The target was an MmcQ/YjbR family DNA-binding protein from Microbacteriaceae.

Target sequence: MDDGVVERFLEGLAGAGAGFPFGEGTRVWKVGGKVFALETERFGRPVVSVKALPENVVHVVAGVDGIAPGYHLNKKHWVTVDAGGIVEPGLVLELIEESHAIVVASLPRRLRLTLDGTATGSLNGDR

Starting minibinder sequence: SSRIRDSMRRFANFIERAPERGGQVEALFAVYANRAQSLRADLARAGRERDARLFEEFIRLAERELEEFRRTGSVPPEFARRLRAIAERVLAQ

Computed backbone of the complex, before any changes:
Amino acid sequence: MDDGVVERFLEGLAGAGAGFPFGEGTRVWKVGGKVFALETERFGRPVVSVKALPENVVHVVAGVDGIAPGYHLNKKHWVTVDAGGIVEPGLVLELIEESHAIVVASLPRRLRLTLDGTATGSLNGDR
Amino acid sequence: SSRIRDSMRRFANFIERAPERGGQVEALFAVYANRAQSLRADLARAGRERDARLFEEFIRLAERELEEFRRTGSVPPEFARRLRAIAERVLAQ
């Protein structure tokens, strides 16, 4: 998978923003103030850690090469996914999008509605 | 809504390449199918009933194509094409 594909995909998710709260080695992605993805490197390989439903965590860790329990994260709810070509590229993107959806579903209703359908909260552009 | 079609296209691409996935096929299918059911439910809640029915048809077809793969070890090119055709009919909100 192209090095920039995962980052561009993350940038395109509704309300997604990135930062480096742990220093430059780990990029943390948030929506509505909550973390949904972490990009970092393990053993010289790019990885992305994402939230998943507990039953999915069990299945993907057991069944998919390149997916492990969440590194330094609650292993019941998080997986760490190889983003360097071992994991099927479509699955990497699906897992990222699922994590975003799980976290969005946990947000206050007000924030969810802002993300779901309103292209803008206001049409009073001042540009 | 383009994200829904993109998700369906990724699922179709997985089905087309299922012979290349070896022993991982069942785990991969489970994740794609679970995601697809979540998206179908979102469409229904948003009042997009026609699109939700198209997605339901998509999921049923993908299940039948996986069952055929289990029996034969192959996925005819038409199977993925049929899935993609359904995906292209999902309308933007």

All structures and binding outcomes here were computed, and none was checked by experiment.

## Step 1: R35P

Binder R35, in helix 2, formed salt bridges with target E94 and E97 and lay against E98. With R35P, predicted affinity fell. The variant could not be placed reliably on the target. Proline removed a positive charge facing acidic residues and may also have distorted the helix.

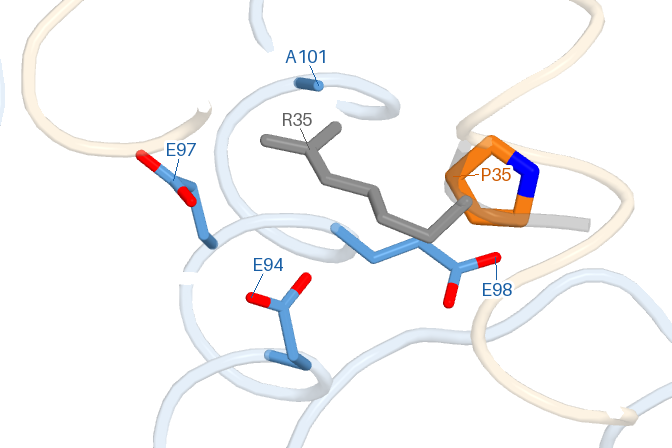
R35P laid onto the earlier pose, with the old side chain gray, the new one orange, and target E94, E97 and E98 blue. These views use one predicted model apiece and draw its polar contacts as dashes; the text follows the consensus of the predictions, so the two can differ.

## Step 2: Q24M

Binder Q24, also in helix 2, rested against target V64. Q24M greatly weakened predicted binding. No dependable bound arrangement emerged, but the loss suggested that the polar amide mattered despite its hydrophobic neighbour.

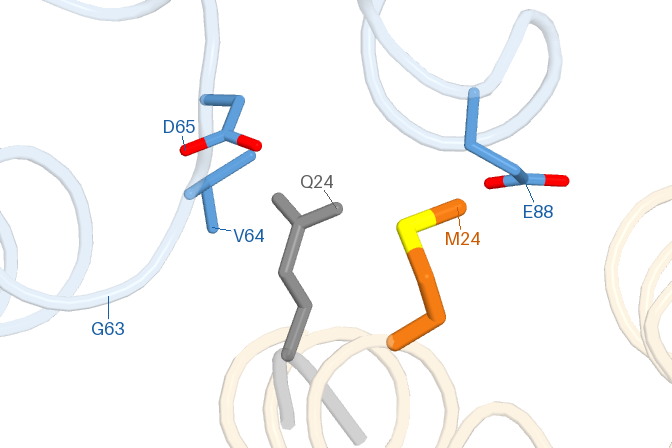
Q24M laid onto the earlier pose, near target G63, V64, D65 and E88.

## Step 3: V31M

Binder V31 made a hydrophobic contact from helix 2 to target L95. Adding V31M was expected to make binding weaker. The new contacts were uncertain; methionine's long, flexible chain may have fitted less well than a branched one.

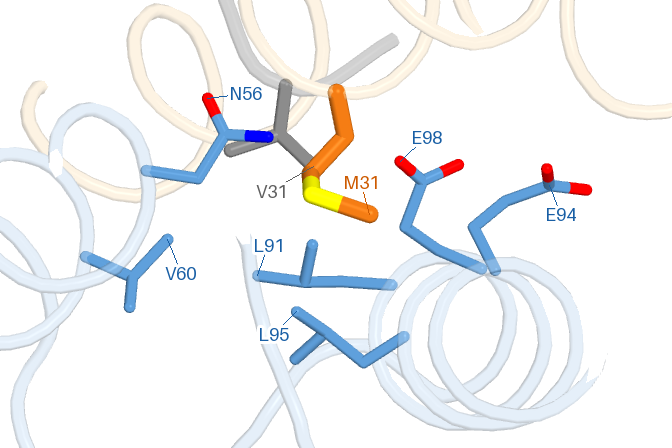
V31M among target N56, V60, L91, E94 and L95.

## Step 4: V31L

The same valine, beside target L95, was next swapped for leucine. With V31L, predicted affinity stayed about where it was, and the starting design remained the current lead. Leucine kept L95 and reached target N56 and E94. Elsewhere, binder Q24 gained a hydrogen bond to the backbone of target I86, while binder R35 lost its packing against E97. The site apparently tolerated a larger branched residue without rewarding it.

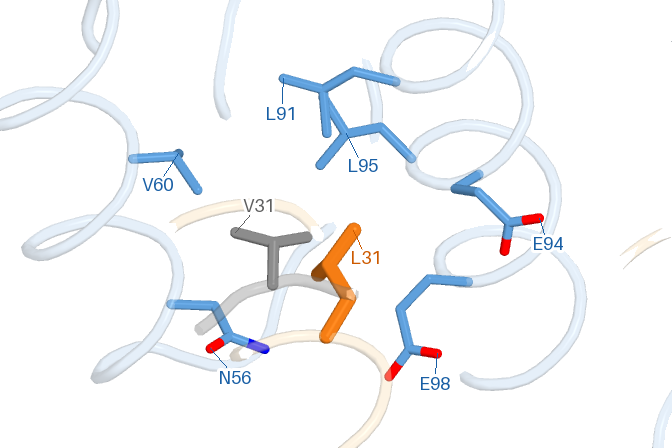
V31L among target N56, V60, L91, E94 and L95.

## Step 5: N34E

Binder N34, in helix 2, only grazed target L53, N56 and E98. N34E sharply weakened modelled binding. The binder had no convincing placement, and repulsion between the added carboxylate and target E98 was a plausible cause.

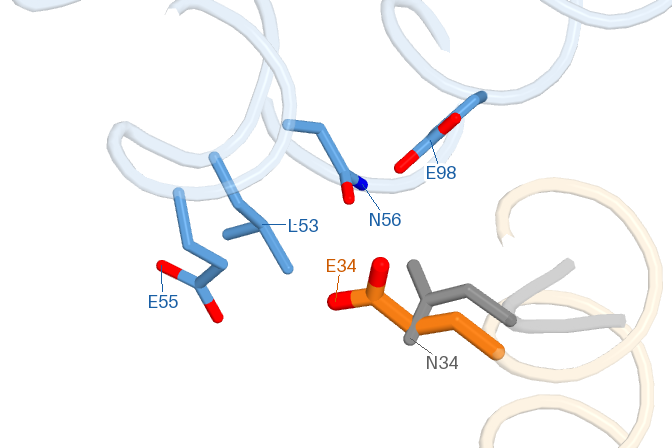
N34E laid onto the earlier pose, near target L53, E55, N56 and E98.

## Step 6: Q24N

This swap shortened binder Q24, the neighbour of target V64, by one methylene group. Q24N was expected to make binding much weaker. Its contacts could not be assigned with confidence. Since asparagine retained the amide, the position seemed to need glutamine's reach as well as its polarity.

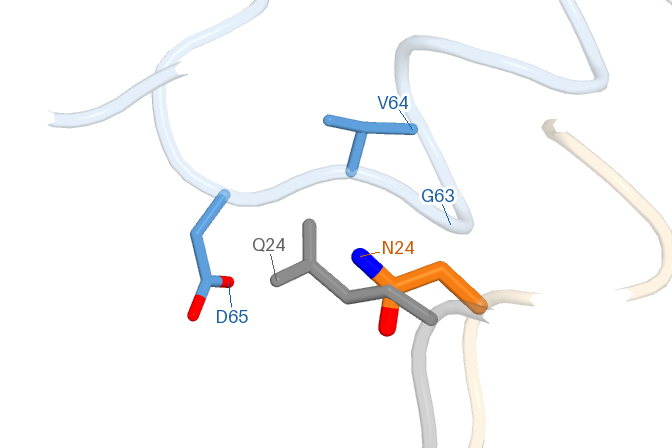
Q24N beside target G63, V64 and D65.

## Step 7: L28I

Binder L28, in helix 2, sat against target L91. With L28I, predicted affinity rose greatly, and the variant became the current lead. Isoleucine touched the same partner, so the contacts alone did not explain the gain. Branching closer to the backbone may have given a snugger fit.

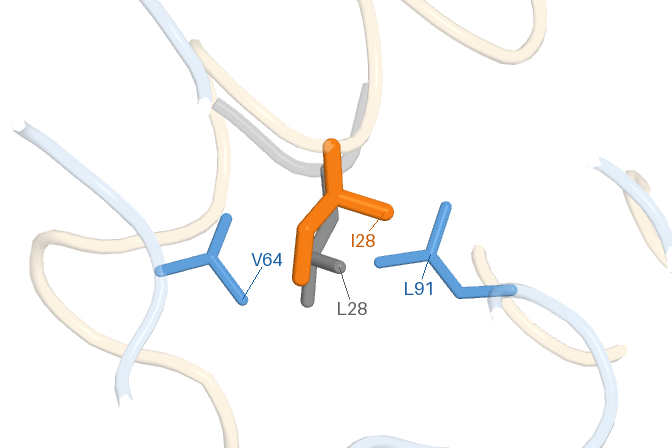
L28I beside target V64 and L91.

## Step 8: Y32I

In the current lead, Y32 of helix 2 lay against target L91 and E94 and hydrogen-bonded to the L91 backbone. Y32I severely weakened predicted binding. No trustworthy complex resulted, probably because isoleucine offered neither the broad ring nor the hydroxyl of tyrosine.

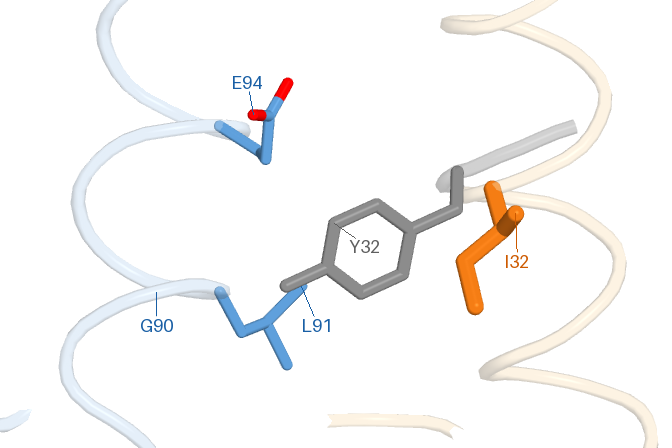
Y32I beside target G90, L91 and E94.

## Step 9: Q24N

Q24N was tried again, now alongside I28. In this background, binder Q24 touched target V64 and D65 and hydrogen-bonded to the D65 backbone. Adding the swap was expected to make binding far weaker. Asparagine contacted only V64, which binder I28 now also touched. The shorter amide apparently could not span the gap to D65.

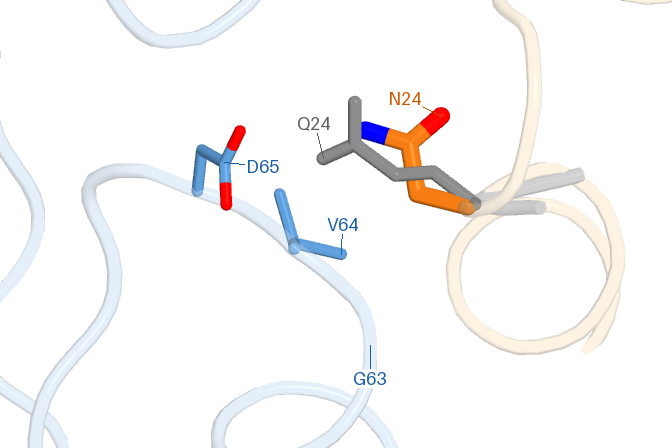
Q24N with target G63, V64 and D65.

## Step 10: Y32M

Methionine replaced binder Y32, the partner of target L91 and E94. With Y32M, computed affinity fell steeply. Methionine merely brushed E94, and the binder shifted. Its F14 met target E88, but its Q24 let go of D65 and its A27 left G63. Tyrosine thus appeared to hold helix 2 in position for other contacts.

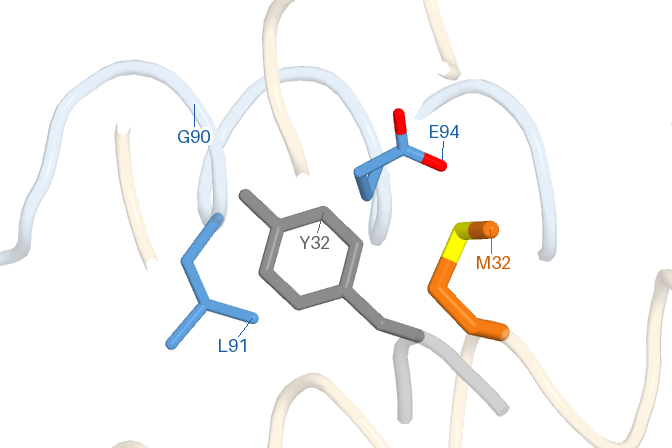
Y32M beside target G90, L91 and E94.

## Step 11: R3W

Binder R3, in helix 1, hydrogen-bonded to the backbone of target G12 and leaned on L13. R3W greatly weakened predicted binding. Tryptophan lay against target L13 and E97 but lacked the hydrogen bond. Added bulk was probably a poor substitute for that bond and for a positive charge near an acidic surface.

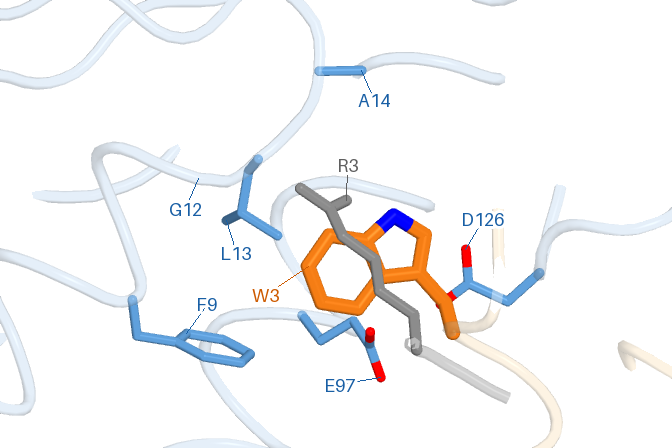
R3W among target F9, G12, L13 and E97.

## Step 12: Y32R

Binder Y32, with its hold on target L91 and E94, was swapped for arginine. Y32R was expected to make binding much weaker. Arginine formed a salt bridge with E94 but lost L91, and the binder moved. Binder F14 and Q24 engaged target E88, while Q24 lost target D65 and binder R10 lost G90. A complementary charge seemingly could not replace tyrosine's shape and its bond to the backbone.

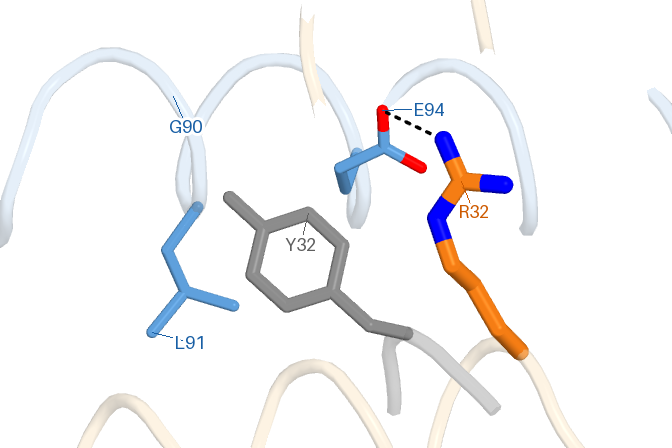
Y32R beside target G90, L91 and E94.

## Step 13: F55M

Binder F55, in helix 3, had no persistent contact with the target. With F55M, predicted affinity rose, and the swap joined L28I in the current lead. Methionine made no lasting contact either, leaving the gain unexplained. An adjustment of the binder's internal packing was one possibility.

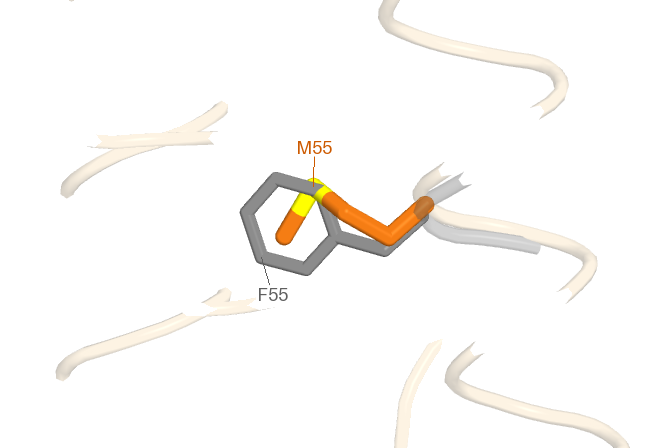
F55M, with no target residue close enough to be drawn.

## Step 14: R21Y

Binder R21, in helix 1, rested on target E88, though without the salt bridge seen in the starting design. R21Y improved predicted binding and was carried forward. Tyrosine kept the E88 contact, while binder Y32 traded its packing on target L91 for E88 and G90. The new ring may have helped by resettling Y32 against the target.

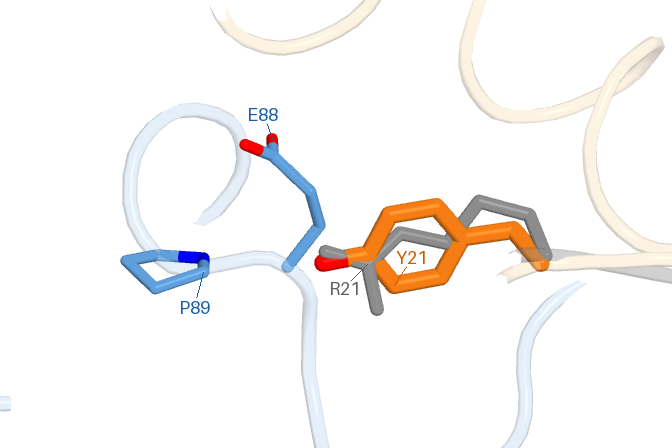
R21Y beside target E88 and P89.

## Step 15: D42E

Binder D42, farther along helix 2, had no regular partner on the target. Adding D42E was expected to make little difference to binding, and the current lead was retained. Glutamate also stayed unengaged, consistent with a mild change that preserved charge outside the interface.

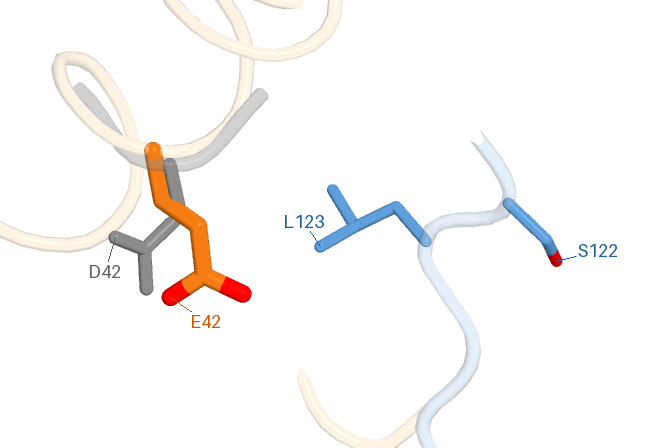
D42E with target S122 and L123.

## Step 16: R48Y

Binder R48 lay in a loop and made no sustained target contact. With R48Y, predicted affinity remained about the same, and the swap was not kept. Tyrosine skimmed target R127, and binder A27 and A30 gained contact with target H59. These additions were apparently too marginal to matter.

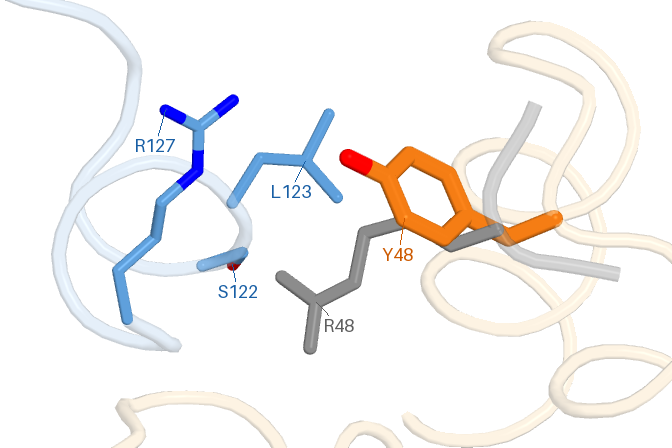
R48Y near target S122, L123 and R127.

## The resulting design

The best design carried R21Y, L28I and F55M. Its interface was modelled with confidence, and its predicted binding was far better than that of the start.

Final sequence: SSRIRDSMRRFANFIERAPEYGGQVEAIFAVYANRAQSLRADLARAGRERDARLMEEFIRLAERELEEFRRTGSVPPEFARRLRAIAERVLAQ

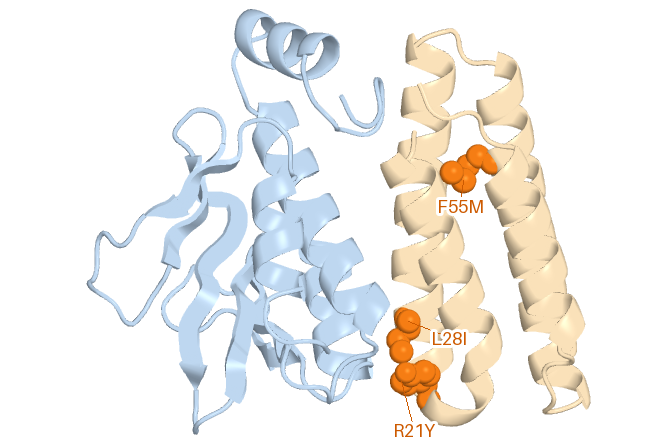
The final complex, with the target pale blue, the binder pale orange, and the side chains changed by R21Y, L28I and F55M as orange spheres.

## What the predictions favored

The favored binder met the target's acidic helix with basic and polar side chains. Binder R10 and R35 formed salt bridges with E94 and E97, and S7 hydrogen-bonded to E94, although S7 and R10 were never varied. Beside them, target L91 and L95 suited branched hydrophobic residues: isoleucine at binder position 28, and valine or leucine at 31.

The predictions also favored side chains able to hydrogen-bond to the target's backbone: binder R3 to G12, Q24 to D65, and Y32 to L91. Every replacement tried at these positions carried a large predicted cost. Tyrosine was preferred at binder position 21, against target E88, and methionine at 55, away from the interface.

The changes to avoid in the binder, by these predictions, were proline at 35, a negative charge at 34, methionine at 31, tryptophan at 3, a shorter or nonpolar side chain at 24, and loss of the tyrosine at 32, even in exchange for a salt bridge.